The target is isoprenyl transferase from Coprothermobacter.

Target sequence: MAGPNHIGFIVDGNRRWAKEHGLPTFQGHEVGFNKVLLVTDCLLNTDVKQVTYYLFSTENWKRTQEEVSYLMNLGVRMVEAILEPWAKKNIRVRHIGEKDGLPLSVQKAVQRMEERTKSNTGLLVNLAINYGGKLEIVQAVNALLQQKEGLHQISEKDIDEHLYNPDSNPVDVIVRTSGEQRISNFLLWQSAYAELIFLSKYWPDIEESDVHYVLEEFNRRQRRFGA

Starting binder sequence: MSAMDEAKEDLRHAFNKALGLDEPRGQYSPEKEAKYDKLIDMLFGGGPFLSPEEYQERLAQLSPEEQEIMRKYAEYMDKMMDDDN

Modelled complex:
């Protein structure tokens, strides 16, 4: 049986993890980003072709300016840390989400990473930053309205082709940590037939065995429903 | 200005705010800027990011004044991040 081609992760529980461990909250986010590295390295040894990480949603602007600024700073530091190691591992990295409204430092960092890795042919990693699934669909429709004179009907293919990354459709499985059982506006278009796996552990507690569990659970579900 | 230069300045500014100080971004004394840069390099360096154990080990090697800056920063940020979504 072939495993999933595309996995999406809703990385949740960083703040609660830190609190339960008596650590400063920012350390939960720092450890959480190390787990993005660990999961990505694990996936390089699998047949998975694409992974998407939900790092910052359009709803997260409602957090305090201090937390938002910290998360944006952390994002820049993460991108700069992974740029060369991931490029050398033949990983292709794409930003999905709205670039407008991000600090210029974040825009520059993600742009540099996309350019550095655009010719790579290995694992595709989408970083969802300032991302919302509803907004993704809206921007796809708006792009169509500007592109086509006399437009009177659109198709599913029209939307497919105008997603932030058309290659992100479909996602085969969405995994969420920290026990919440909802998709929170993640990959709405791409997830029409996705398996949903909800893990009770926090993202900073994720290990390689959890990645293997996800692959095995996906295959188990495919056997029950037939391919 | 590079993305990393901006990221360092964001952290300098956050330290300054956590201490209750009002200097504008980028307008710190050379001594203060060097102190903030030391903290950034030791505790917020690039990836892989520090484990909690590594963080505590490096924190313990800092001067009492530097440790106090980090204590105030952590308290300030905990208040700012203490909302559940």
């Amino acid at each position: 049986m072939a495993g999933p081609n595309h996995i999406g992760f809703i990385v949740d529980g960083n703040r609660r993890w830190a609190k339960e461990h008596g650590l400063p909250t920012f350390q939960g986010h720092e450890v959480g980003f190390n787990k993005v590295l660990l999961v990505t390295d694990c996936l390089l040894n699998t047949d998975v072709k694409q992974v998407t990480y939900y790092l910052f949603s359009t709803e997260n602007w409602k957090r305090t300016q201090e937390e938002v600024s910290y998360l944006m700073n952390l994002g820049v530091r993460m991108v700069e840390a992974i740029l060369e190691p991931w490029a050398k591992k033949n990983i292709r990295v794409r930003h999905i989400g709205e670039k407008d409204g991000l600090p210029l430092s974040v825009q520059k960092a993600v742009q540099r990473m996309e350019e550095r890795t655009k010719s790579n042919t290995g694992l595709l990693v989408n970083l969802a930053i300032n991302y919302g699934g509803k907004l993704e669909i809206v921007q796809a429709v708006n792009a169509l309205l500007q592109q086509k004179e006399g437009l009177h009907q659109i198709s599913e293919k029209d939307i497919d082709e105008h997603l932030y990354n058309p290659d992100s459709n479909p996602v085969d499985v969405i995994v969420r940590t920290s026990g919440e059982q909802r998709i929170s506006n993640f990959l709405l278009w791409q997830s029409a037939y996705a398996e949903l796996i909800f893990l009770s552990k926090y993202w900073p507690d994720i290990e390689e065995s959890d990645v293997h569990y996800v692959l095995e659970e996906f295959n188990r579900r495919q056997r029950r429903f037939g391919a | 200005m590079s993305a990393m230069d901006e990221a360092k300045e964001d952290l300098r500014h956050a330290f300054n705010k956590a201490l209750g100080l009002d200097e504008p971004r980028g307008q710190y004394s050379p001594e203060k800027e060097a102190k903030y840069d030391k903290l950034i390099d030791m505790l917020f360096g690039g990836g892989p990011f520090l484990s909690p154990e590594e963080y505590q080990e490096r924190l313990a090697q800092l001067s009492p004044e530097e440790q106090e800056i980090m204590r105030k920063y952590a308290e300030y940020m905990d208040k700012m991040m203490d909302d559940d979504n």

All structures and binding outcomes here come from computational prediction, and none has been measured experimentally.

The first mutant of the binder is A7V/D84S. A7, in helix 1, touches the target's V76 and hydrogen-bonds through its backbone to N73, while D84, in the C-terminal tail, only grazes target R15 and R16. The mutant is a better predicted binder than the starting design and becomes the reference. V7 lies against target N73, V76 and R77, and S84 meets R63 and hydrogen-bonds to T64 and E67. Valine may fill its space better, and serine can approach a glutamate that would repel aspartate, so either edit could be responsible.

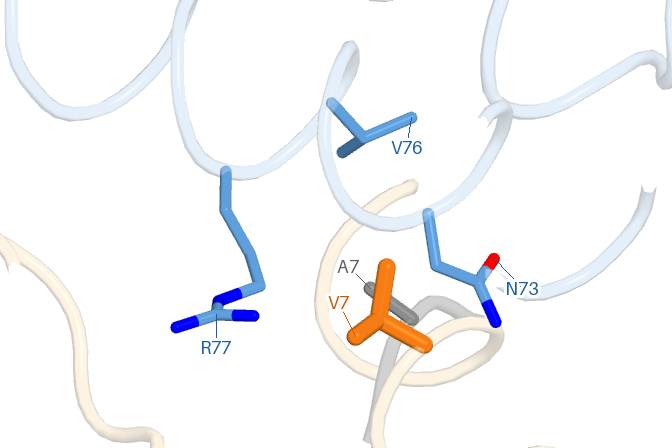
A7V beside target N73, V76 and R77, with the old side chain gray, the new one orange and target residues blue. In every panel, a dashed line is a polar contact in that particular model; the description keeps to bonds found in a majority of the models.

D10E/P52R alters a helix 1 aspartate that hydrogen-bonds to target N73 and a helix 3 proline resting on target L23 and V31. The result is a poorer predicted binder. E10 still touches N73 but loses the hydrogen bond, and R52 bonds to target H21 while giving up V31. The longer side chains may fit their sites less well.

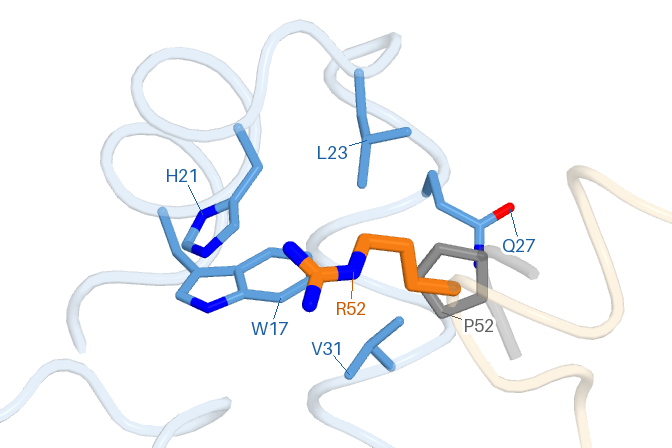
P52R with target W17, H21, L23, Q27 and V31.

F49Y/S51T changes the loop before helix 3. F49 nestles among target E30, F33, N34, L74, R77 and M78, whereas S51 only brushes Q27. This mutant is a poorer predicted binder. Y49 hydrogen-bonds to N34 but retains only E30 and N34 as neighbors, and T51 makes no lasting contact. The added hydroxyl probably keeps the ring out of a largely hydrophobic pocket.

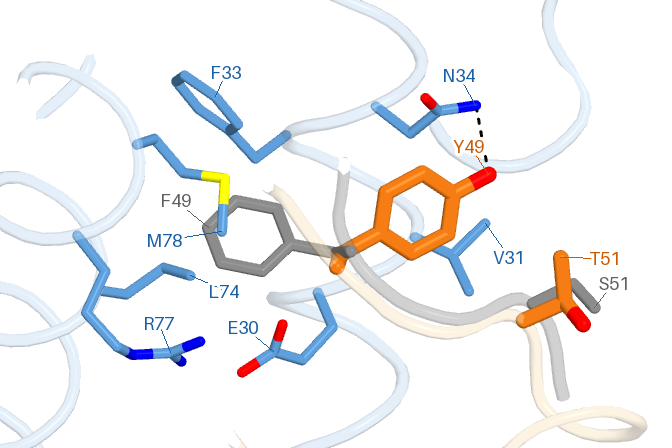
F49Y/S51T with target E30, V31, F33, N34, L74, R77 and M78.

In A14F/D22N/M80E, the first two positions have no regular contact with the target, while M80, in helix 4, leans on target E66 and forms a backbone hydrogen bond to T64. A far poorer predicted binder emerges. F14 reaches target E66 and S69, N22 stays clear, and E80 places a negative charge near E66. Repulsion is a plausible cause, and the binder's neighboring M81 also loses target F26 and H29.

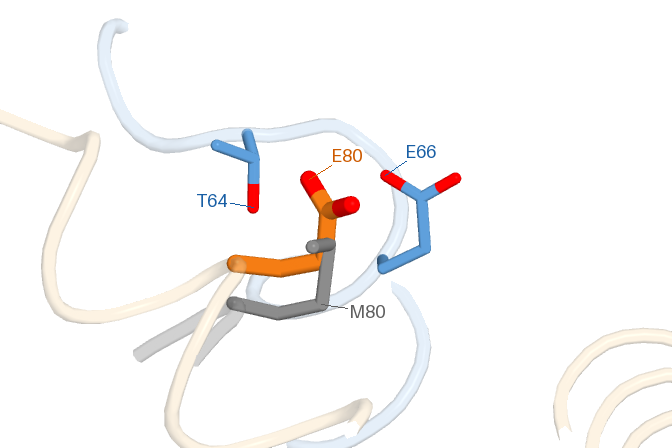
M80E with target T64 and E66.

P52A/D82L replaces the proline on target L23 and V31, along with a helix 4 aspartate that forms a salt bridge to target K19. The mutant is a comparable predicted binder, and the reference stays. A52 holds only L23, and L82 has no persistent partner. Neither the V31 contact nor the salt bridge appears essential, which suggests that D10E/P52R suffered from more than the loss of V31.

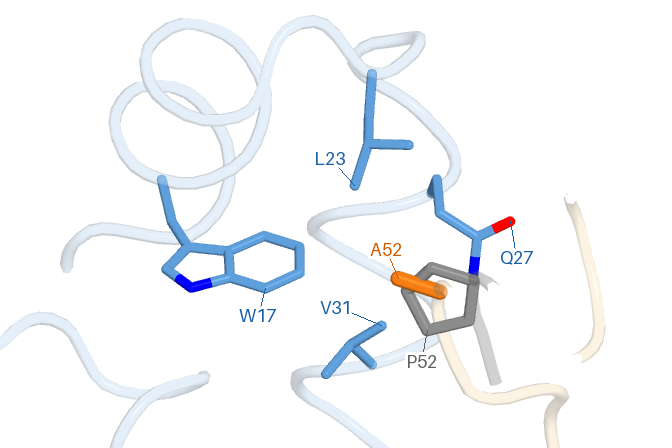
P52A with target W17, L23, Q27 and V31.

S51N/A74W/D78L changes the serine near target Q27 and two helix 4 residues: A74, against target P24, and D78, hydrogen-bonded to the side chain and backbone of target T25. It is a much poorer predicted binder. N51 skims V31, W74 lies on F26 and Y70 instead of P24, and L78 cannot hydrogen-bond to T25 through its side chain. The binder's F44 also loses target F26, so crowding by tryptophan may compound the missing polar anchor.

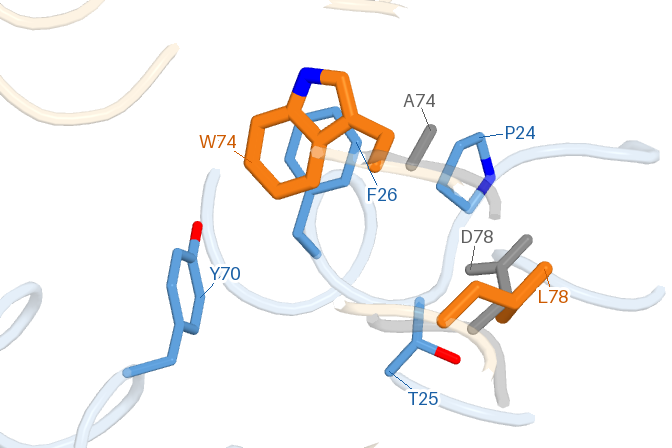
A74W/D78L with target P24, T25, F26 and Y70.

M1R/Y73K edits the N-terminal residue, whose backbone bonds to target K108, and a helix 4 tyrosine lying against target F26. The pair yields a far poorer predicted binder. R1 keeps the backbone bond, but K73 no longer engages the target, and the binder's M81 also loses F26. Removing an aromatic partner of F26 is the likelier cause.

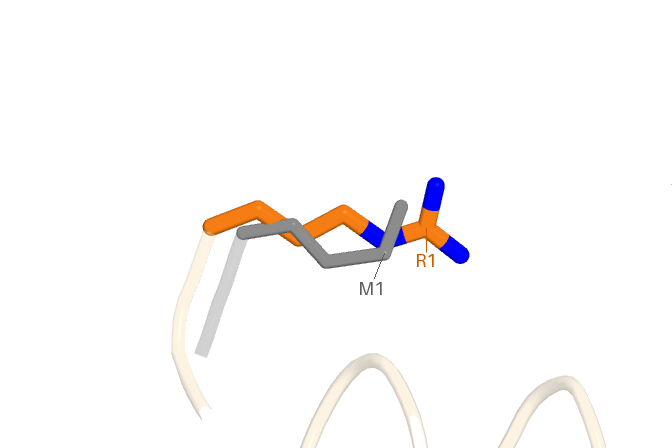
M1R, with no target residue close enough to be drawn.

F49K/D83I replaces the phenylalanine in the pocket around target L74 and M78, and a helix 4 aspartate that grazes target T64. This, too, is a far poorer predicted binder. I83 settles against T64, but K49 keeps only its backbone hydrogen bond to N34. A charged amine is presumably too costly to bury among these nonpolar side chains.

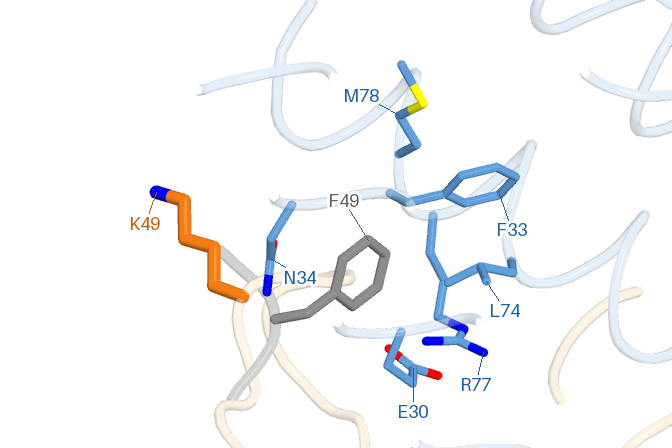
F49K with target E30, F33, N34, L74, R77 and M78.

F49L/M81E changes the same phenylalanine together with M81, a helix 4 residue surrounded by target T25, F26, H29, E67 and Y70. The mutant is a much poorer predicted binder. L49 retains F33, L74 and R77 but loses E30, N34 and M78. E81 keeps a backbone bond to target R15, yet of the surrounding side chains it touches only the like-charged E67. Both sites seem less well filled, and their shares of the loss cannot be separated.

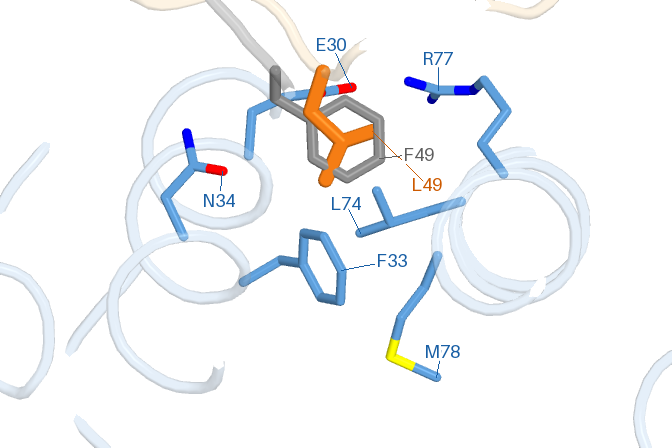
F49L with target E30, F33, N34, L74, R77 and M78.

L11Y/P48K/D83A involves three peripheral residues. L11, in helix 1, has no stable target contact in the reference, while the loop residue P48 and D83 lightly touch target N34 and T64, respectively. The mutant is a better predicted binder and takes over as the reference. Y11 hydrogen-bonds to target R77, whereas K48 and A83 make only glancing contacts. Tyrosine's reach and hydroxyl may explain the gain, although the binder's E6 also acquires a salt bridge to target K108.

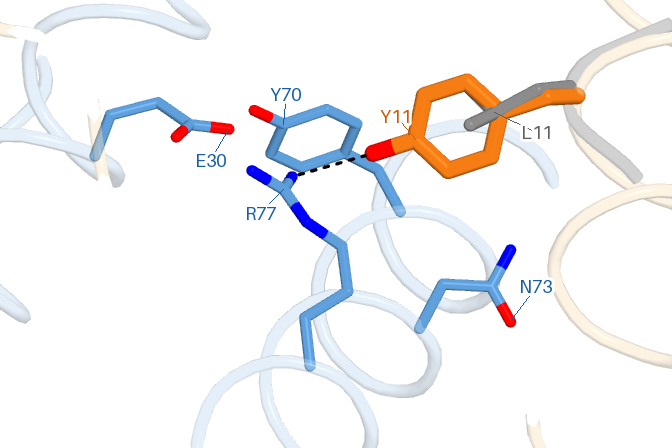
L11Y with target E30, Y70, N73 and R77.

A3Q/D78T changes a helix 1 alanine touching target S105 and the aspartate bonded to target T25. Together the edits give a better predicted binder, which becomes the reference. Q3 extends to K108 as well as S105, and T78 preserves the bond to the T25 backbone, as leucine did not. Elsewhere, the binder's F44 regains target F26, and the backbones of F44 and K48 bond to target R77. The benefit may therefore come partly from how the whole binder sits.

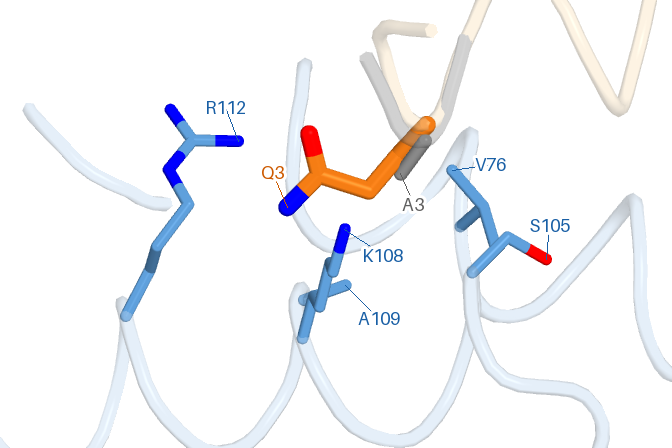
A3Q with target V76, S105, K108, A109 and R112.

In E6R/L50Q, the helix 1 glutamate rests on target S105 and the loop leucine just reaches target E30. The outcome is a far poorer predicted binder. R6 still touches S105 and Q50 grazes V31, so the local contacts explain little. Arginine may be unwelcome near the positive target K108, and the binder's F44 and K48 lose their backbone bonds to target R77.

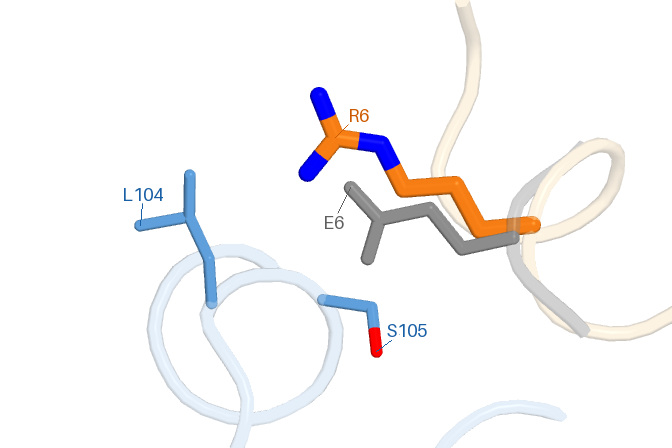
E6R with target L104 and S105.

Q3A/S84D restores two starting residues. Q3 touches target S105 and K108, and S84 meets R63 and hydrogen-bonds to R15, T64 and E67. The reversion is a poorer predicted binder. A3 reaches only S105, and D84 merely skirts target K62 and T64. The loss of serine's hydrogen bonds fits the gain seen with A7V/D84S, though neither mutant isolates position 84.

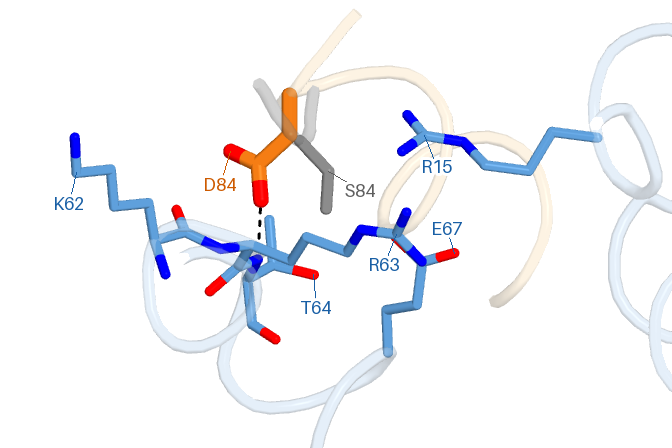
S84D with target R15, K62, R63, T64 and E67.

D10N/F49M replaces the aspartate bonded to target N73 and the phenylalanine in the hydrophobic pocket. As a predicted binder it is about level with the reference, which is retained. N10 keeps the hydrogen bond, suggesting that length matters more than charge here. M49 loses target F33 but preserves E30, L74, R77, M78 and the backbone bond to N34. Flexible, unbranched methionine seems to follow the pocket more fully than leucine does.

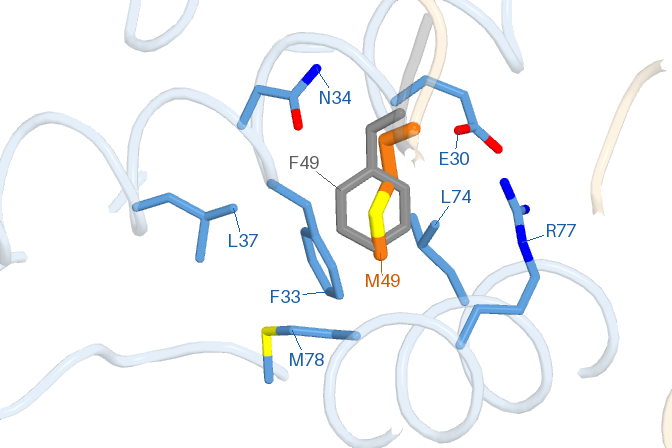
F49M with target E30, F33, N34, L37, L74, R77 and M78.

G47S/M80N alters a loop glycine that brushes target A81 and the methionine beside target T64 and E66. The mutant is a poorer predicted binder. Both new residues keep the old partners, so the contacts offer little explanation, although the binder's K48 loses its backbone bond to target R77. Serine may restrict the loop, or asparagine may cover E66 less well.

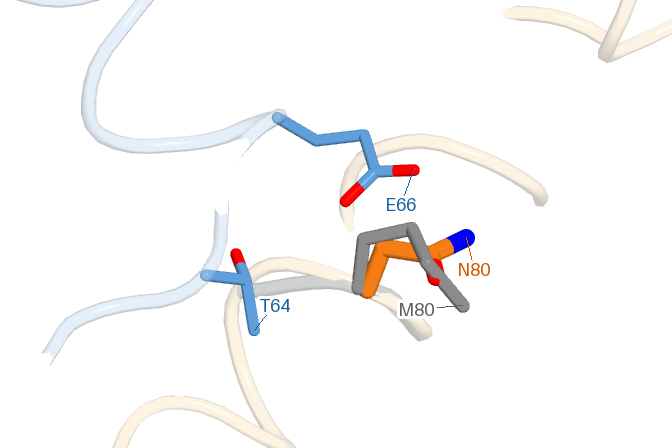
M80N with target T64 and E66.

The best design overall carries A3Q/A7V/L11Y/P48K/D78T/D83A/D84S. It is a far better predicted binder than the starting design, and its interface is modelled with confidence.

Final binder sequence: MSQMDEVKEDYRHAFNKALGLDEPRGQYSPEKEAKYDKLIDMLFGGGKFLSPEEYQERLAQLSPEEQEIMRKYAEYMTKMMDASN

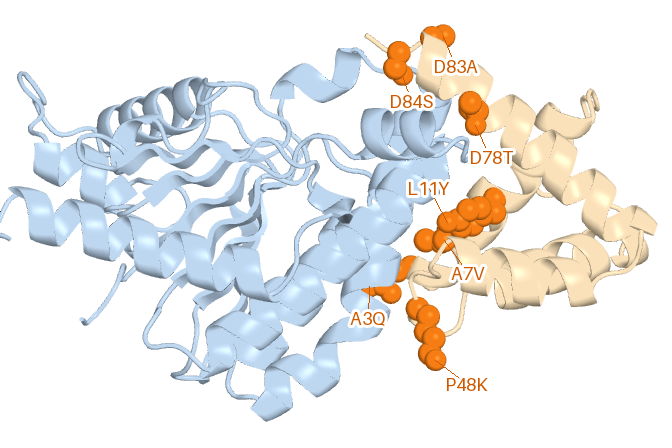
The final complex, with the target pale blue, the binder pale orange and side chains that differ from the start as orange spheres.

Although the edits were tested only in combination, the predictions favor a binder that covers the target's hydrophobic patches with well-fitted side chains. Binder position 49 suits phenylalanine or methionine in the pocket by target L74 and M78. Binder F44, Y55, Y73 and M81 gather around target F26, and M81 also spans H29, E67 and Y70, so aromatic or long nonpolar residues appear to belong there.

Around this core, the favored designs place glutamine at binder position 3 near target K108, valine at 7 against V76, aspartate or asparagine at 10 for N73, and tyrosine at 11 for R77. At the other end of the binder, they keep methionine at 80 and use short hydrogen-bonding residues: threonine at 78 for the target's T25 backbone, and serine at 84 for T64 and E67.

The predictions disfavor mutants with acidic residues at binder positions 80, 81 or 84, near target E66 and E67, and those with tyrosine or lysine at 49. Lysine at 73, tryptophan at 74, and arginine at 6 or 52 are also suspect, since each appears only in a poorer predicted binder.